# Side-chain replacements in a nanobody against a four-helix bundle protein

Target, a bacterial four-helix bundle protein: MGAEIRSHRDLRVWQLGMDLAEKIYAVTAAFPRDELYGLTSQLRRAATSIPANIAEGNARHSTREYARHISIALGSLCEVETFLELSQRLKYGDAHAIAQSLTQLAGEGRMLRGLHKSLLTKLRPTTGPNHQPPATSHQPPATSHQPPATSH

Starting nanobody binder, numbered sequentially along the chain: QVQLQESGGGLVQPGGSLRLSCAASGFTRDIYAMGWFRQAPGKEREFVAASFVKFGVTNYADSVKGRFTISTDNAKNTVYLQMNSLNSGDTAVYYCAATTSYVQSYGDSEQYAYWGQGTQVTVSS

Folding the sequences together gives this model.
Amino acid sequence: MGAEIRSHRDLRVWQLGMDLAEKIYAVTAAFPRDELYGLTSQLRRAATSIPANIAEGNARHSTREYARHISIALGSLCEVETFLELSQRLKYGDAHAIAQSLTQLAGEGRMLRGLHKSLLTKLRPTTGPNHQPPATSHQPPATSHQPPATSH
Amino acid sequence: QVQLQESGGGLVQPGGSLRLSCAASGFTRDIYAMGWFRQAPGKEREFVAASFVKFGVTNYADSVKGRFTISTDNAKNTVYLQMNSLNSGDTAVYYCAATTSYVQSYGDSEQYAYWGQGTQVTVSS
């Protein structure tokens, strides 16, 4: 794992985010031209923000900053979901392609939430409420809640 | 050299059906979108239908929605237009168009770089 991930291009979540963004461009090209600077623009901005924030977070040296950018990507994912569902209500575009895009978006969302949870776990203290150290009293006061290593 | 070759036009009675084909050859880059436009005598060319080839996203003019279906055969680099429930308003020369570049809107004819010579469709009793 460690030596194989050297840039965002190696991340499955980024690769799928790029595929989704490309599909949103294809889907919105079928929207009414009057929406070019309206819903079309909003969808494309939100869709491109997903892989952009994954890449930015991956470039950070801090697990905390990486998690923050993944949280921003999740927010953009929710925007795309909302705008695609609005597009369905307005009967814009290819209904089948929009439904497929929502399915792809759900998959991306599961991966982003998994990554976000993994990053937050690295930030958690090692001394949770259910953990009791062994009764042997000679353990030094360990820094058992050392900040998580900023490793990838 | 790049060529788009339409076929399948002809004379049909109202309510009838035709299937147009457009075979693409000579492209050195992936085709991004393929579509159909039509032009009746004395009228401007108008959008009929298009497909974004990679993802199969389709778009139709309102006047043909529900009656026409666009589809593709990627193995043959061919796009089809199934035209059902034809009426006299569908009489026109039908042109195949393609682009290897991103389009902002499928209906903008100026965004298509490559055009076929057209095939005549005539709907008459």

All structures and outcomes below are predictions from modelling, and none was measured in the laboratory.

1. The starting design served as the first template, the design against which replacements were judged. F55H and V57D changed two CDR2 residues of the binder: F55 lay against target E22 and K23, and V57 against target A26, V27 and A97. Introducing the pair greatly lowered the predicted affinity. The variant had no reliable binding pose, and the template stayed. A charge on the nonpolar patch under V57 was plausibly costly, although the histidine may have contributed.

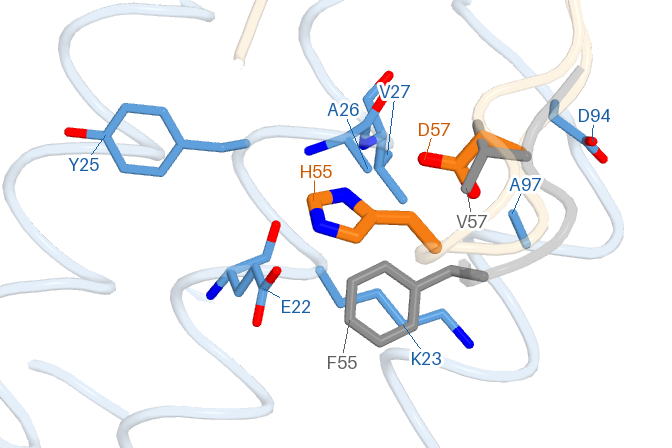
F55H and V57D overlaid on the template's pose near target E22, K23, A26, V27 and A97, with old side chains gray, new ones orange and target residues blue. These views use one predicted model apiece and draw its polar contacts as dashes; the text counts only contacts that most of the models share.

2. F55N was combined with Y106R in CDR3. Besides F55's contacts with target E22 and K23, this involved those of Y106, which covered target A29 and A30, hydrogen-bonded to the A26 backbone and shared a backbone-to-backbone bond with A29. If both replacements were made, binding would probably be severely compromised. The model could not place the variant with confidence, perhaps because two aromatic packing surfaces had given way to polar groups.

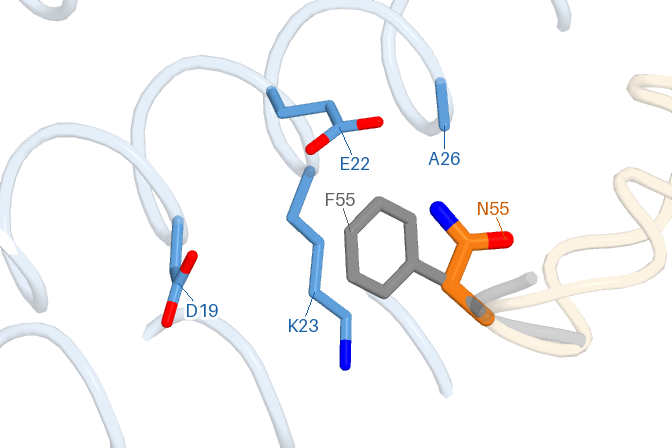
F55N overlaid on the template's pose, near target E22, K23 and A26.

3. Q104N and S105I altered neighbors in CDR3, where Q104 rested on target L36 and S105 only grazed target A29 and R33. The doubly replaced form gripped the target more tightly in the model and became the template. N104 hydrogen-bonded to target R44 through both backbone and side chain, while I105 packed against R33 and L36. The isoleucine apparently took over the nonpolar contact as the shorter amide found a polar partner, but their contributions were not separated.

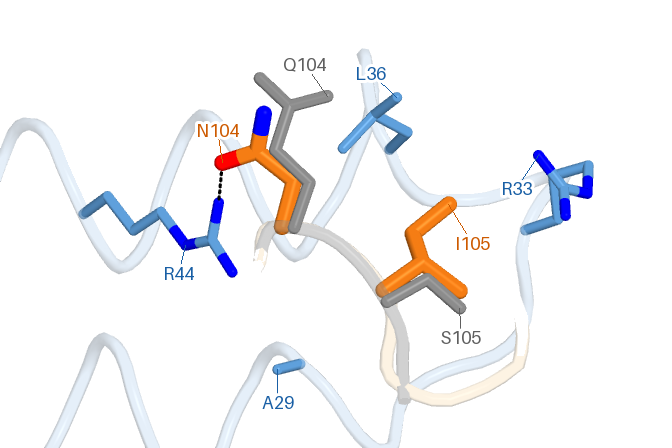
Q104N and S105I with target A29, R33, L36 and R44.

4. F55E and Y106D put acids in place of the ring on target E22 and K23 and the ring on target A29 and A30. The pair was expected to weaken binding sharply. No dependable pose emerged, and the template was kept. Repulsion between E55 and target E22, or the cost of burying an aspartate against alanines, could account for this.

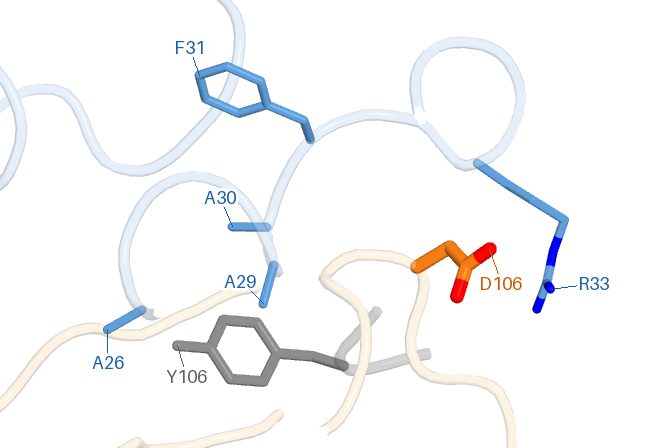
Y106D overlaid on the template's pose, near target A26, A29, A30 and R33.

5. N59F replaced a CDR2 residue that touched target A30, and V103D a CDR3 residue that brushed target A29 and R44. Introducing them cut the predicted affinity substantially. The binder's position became uncertain, and neither was adopted. A phenyl ring may have been too bulky beside A30, though the new charge at 103 could also have mattered.

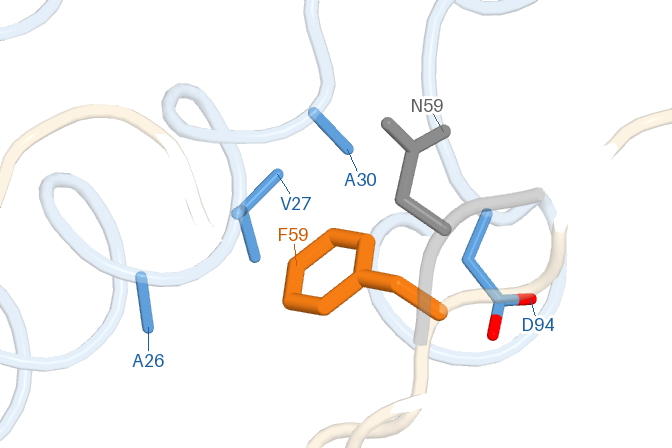
N59F with target A26, V27, A30 and D94.

6. F55M alone exchanged the ring lying on target E22 and K23 for a flexible nonpolar chain. With this replacement, binding would probably be compromised. M55 still reached both residues, which suggested that a broad, rigid ring covered the aliphatic parts of their side chains better than methionine could. The template retained F55.

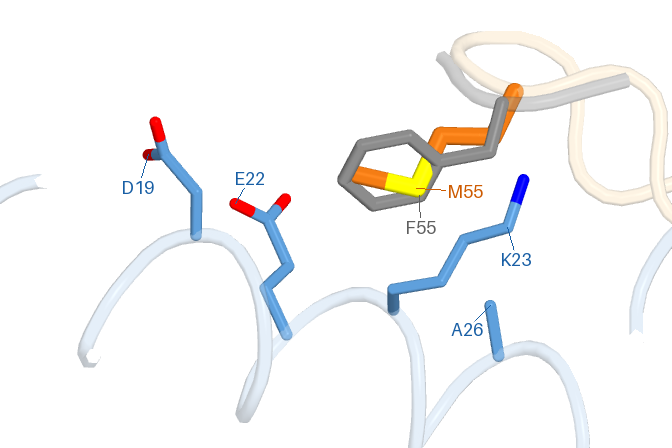
F55M with target D19, E22, K23 and A26.

7. F55L and Y106H again changed the residue on target E22 and K23 together with the tyrosine that bonded to target A26 and spanned A29 and A30. This form was predicted to grip the target far less tightly. It lacked a convincing pose and was dropped. Leucine is nonpolar and histidine aromatic, but both are smaller than the residues they replaced and may have fitted the helix less well.

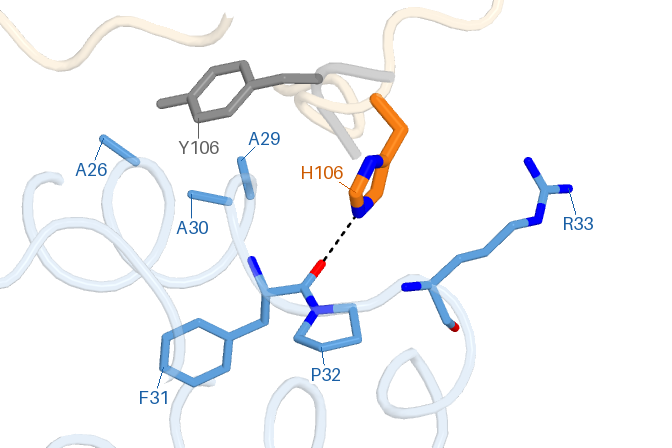
Y106H with target A26, A29, A30 and R33.

8. F52P and V57S both fell in CDR2, where F52 touched target A26 and V57 sat on target A26, V27 and A97. They were expected to weaken binding greatly. The modelled complex was unreliable, so the template stood. Proline may have distorted the loop's backbone, and serine offered little nonpolar surface to the patch that valine had covered.

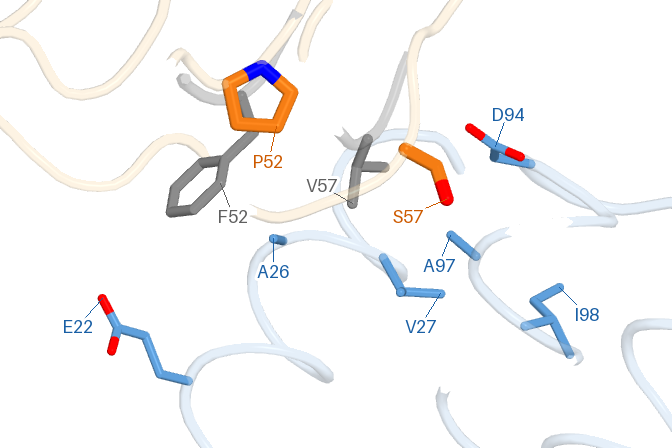
F52P and V57S overlaid on the template's pose, near target A26, V27 and A97.

9. K54I replaced a CDR2 lysine that packed against target E22 and formed a salt bridge with it, while V57I enlarged the valine on target A26, V27 and A97. Introducing both lowered the predicted affinity steeply. I54 made no lasting contact, whereas I57 kept the valine's partners and binder F55 gained A26. The lost salt bridge was the most visible explanation, though crowding at 57 could not be excluded. Neither replacement was retained.

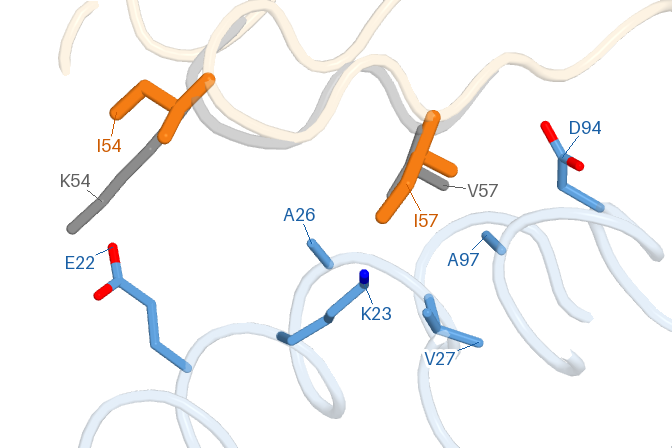
K54I and V57I with target E22, A26, V27 and A97.

10. Y32L in CDR1 and S101R in CDR3 changed residues that had no persistent contact with the target. If both were made, binding would probably be improved, and the variant became the template. Neither L32 nor R101 held a steady contact either, so the contacts did not explain the gain. An indirect effect on loop shape was one possibility.

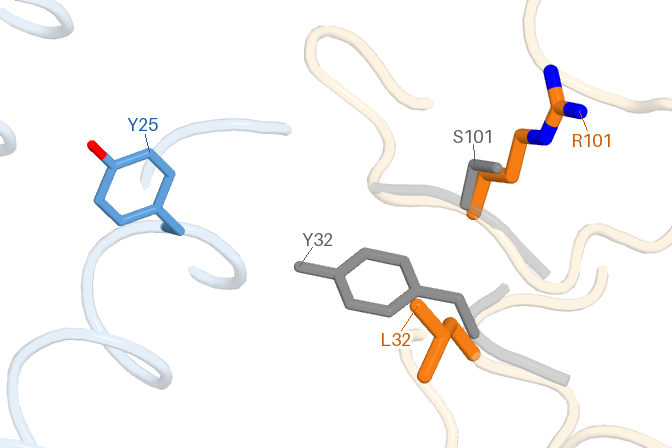
Y32L and S101R with target Y25.

11. T58Y replaced a CDR2 threonine whose backbone and side chain both hydrogen-bonded to target D94, and Y106V replaced the tyrosine on target A26, A29 and A30. The resulting form gripped the target much less tightly in the model. Y58 hardly reached D94, and V106 lost the bond to A26 while keeping its A29 and A30 contacts. Binder F52 picked up A29, but K54 no longer packed on E22, nor I105 on L36. Losing hydrogen bonds at two sites probably loosened the wider interface, and the template was unchanged.

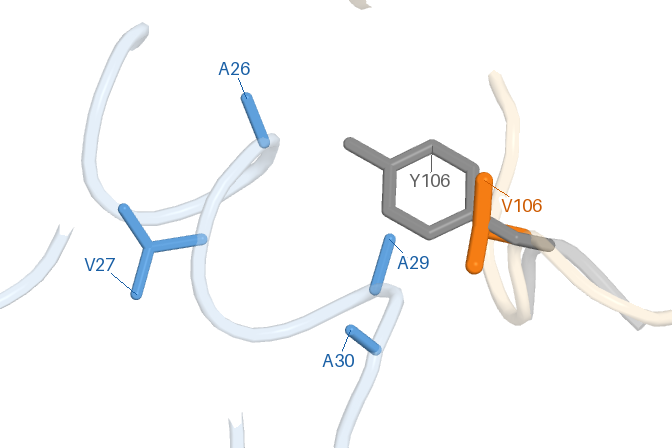
Y106V with target A26, V27, A29 and A30.

12. F55Y added a hydroxyl to the ring that now lay on target E22, K23 and A26, while T58A removed the hydroxyl bonded to target D94. The combination was expected to weaken binding. Y55 gained a hydrogen bond to E22 but lost A26, and A58 held D94 through its backbone alone. The new bond evidently did not offset the losses, and the pair was set aside.

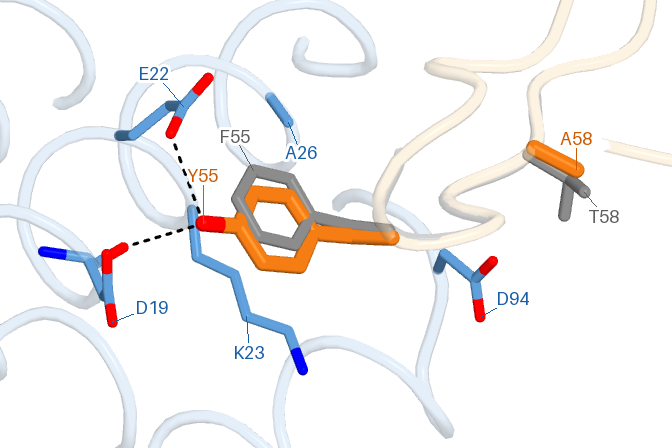
F55Y and T58A with target E22, K23, A26 and D94.

13. V57L alone lengthened the side chain nestled against target A26, V27 and A97. Introducing it strongly lowered the predicted affinity. L57 kept A26 and V27 but lost A97, and the neighboring binder residue T58 lost both hydrogen bonds to target D94. The longer, differently branched chain probably pushed this stretch of CDR2 out of place, so valine remained.

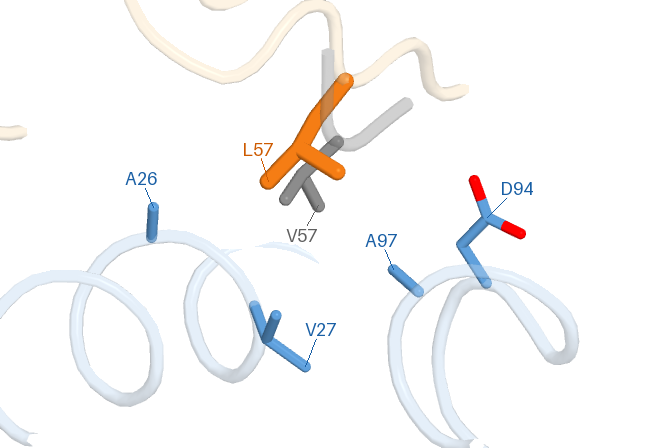
V57L with target A26, V27, D94 and A97.

14. Y106E alone replaced the tyrosine that covered target A29 and A30 and bonded to the A26 backbone. If it were made, binding would probably be badly compromised. No credible pose was found, and Y106 stayed. Glutamate has no ring to lay over the alanines and, when charged, cannot donate a hydrogen bond to a backbone carbonyl, which likely made it a poor match.

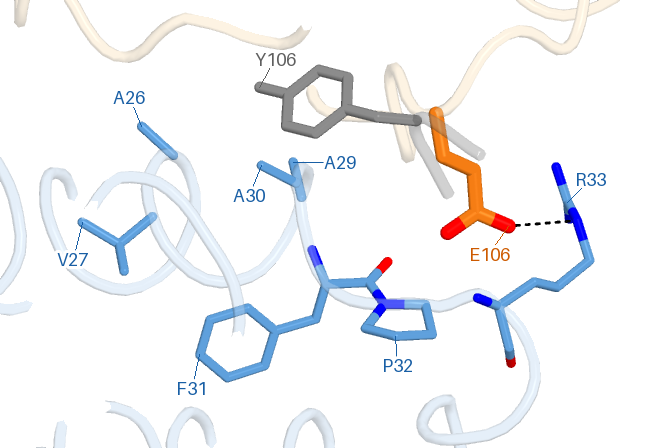
Y106E with target A26, A29, A30 and R33.

15. F55H, at the ring on target E22, K23 and A26, was paired with N104E, at the asparagine doubly bonded to target R44. This form was predicted to grip the target far less tightly. H55 kept E22 and K23 but not A26, and E104 retained only the backbone bond to R44. No salt bridge appeared despite the opposite charges, perhaps because glutamate was too long for that geometry. Either replacement could have done the damage, and both were discarded.

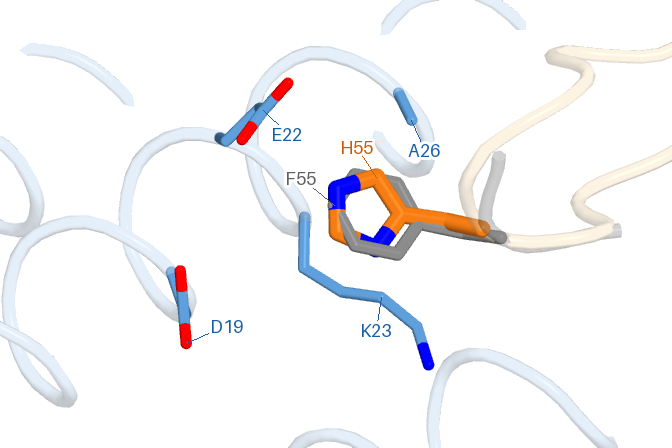
F55H with target D19, E22, K23 and A26.

16. F52N alone put a small amide in place of the ring touching target A26. It was expected to improve binding, and the variant became the template. N52 still packed on A26 and gained no partner, so its contacts left the benefit unexplained. The ring was apparently dispensable here, and a smaller residue may have let the surrounding loop settle more closely.

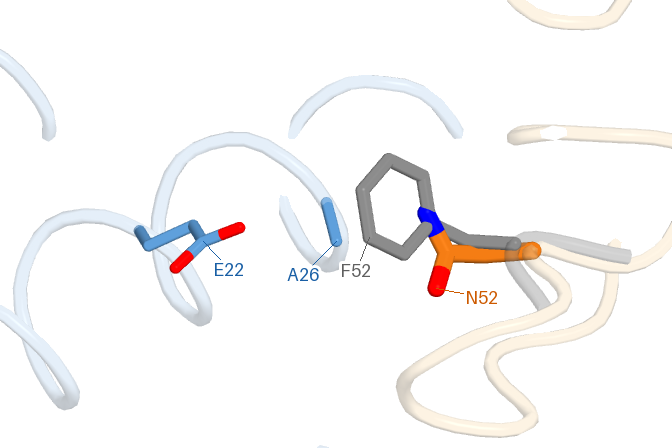
F52N with target E22 and A26.

17. N59F was tried with V103L. In this template, N59 both packed on target A30 and hydrogen-bonded to its backbone, while V103 only skimmed target A29. Introducing the pair greatly lowered the predicted affinity. The variant could not be positioned confidently and was not kept. Phenylalanine cannot make the asparagine's side-chain bond, and its presence in trial 5 as well cast suspicion on it, although position 103 changed both times.

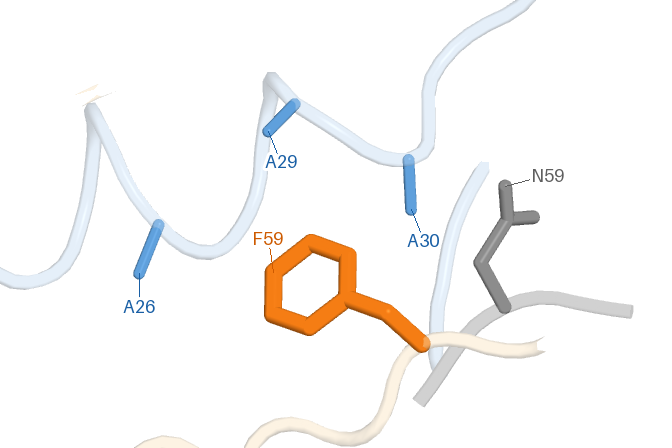
N59F with target A26, A29 and A30.

18. Y102H and Y106N replaced two CDR3 tyrosines, the first resting on target Y25 and the second on target A29 and A30, with a bond to A26. If both were made, binding would probably be heavily compromised. The model gave no trustworthy pose, and the template stood. The loss of Y106 could have sufficed, given trial 14, so the effect of Y102H remained unknown.

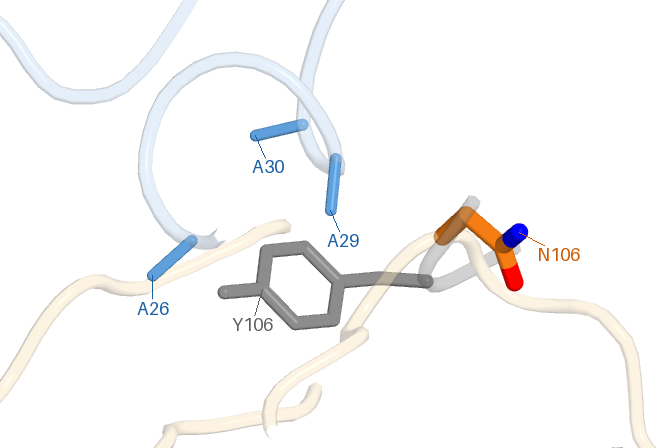
Y106N with target A26, A29 and A30.

The best design overall came from trial 16 and carried Y32L, F52N, S101R, Q104N and S105I. It had a confidently modelled interface and was predicted to bind far better than the starting nanobody.

Final sequence: QVQLQESGGGLVQPGGSLRLSCAASGFTRDILAMGWFRQAPGKEREFVAASNVKFGVTNYADSVKGRFTISTDNAKNTVYLQMNSLNSGDTAVYYCAATTRYVNIYGDSEQYAYWGQGTQVTVSS

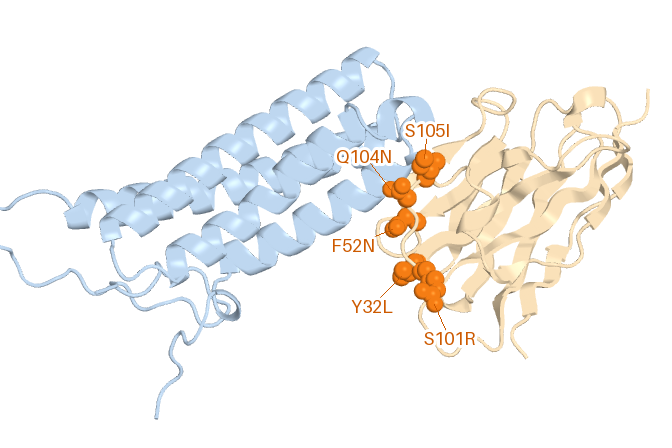
The final complex, with the target pale blue, the binder pale orange and side chains that differ from the start shown as orange spheres.

The predictions favored a binder that covered the target's helical surface from E22 to A30 with closely fitting side chains. Binder positions 55, 57 and 106 had the clearest support from single replacements: phenylalanine over target E22, K23 and A26, a compact valine against A26, V27 and A97, and tyrosine over A29 and A30, bonded to the A26 backbone. At binder position 52, a small amide was preferred to a ring.

Around this core, the models favored well-placed polar partners: binder K54 for target E22, T58 for D94, N59 for the A30 backbone and N104 for R44. Binder I105 added nonpolar packing on target R33 and L36. Support for these came from paired replacements, as it did for L32 and R101, which made no steady contact. Binder Y102 on target Y25 and the salt bridge from binder D108 to target R33 completed the interface, though neither was probed alone.

The predictions argued against charges on the alanine-rich surface, extra length at 57, bulky rings at 58 or 59, and giving up F55 or Y106. Even conservative replacements such as V57L fared poorly in the model, so shape appeared to matter as much as chemical class.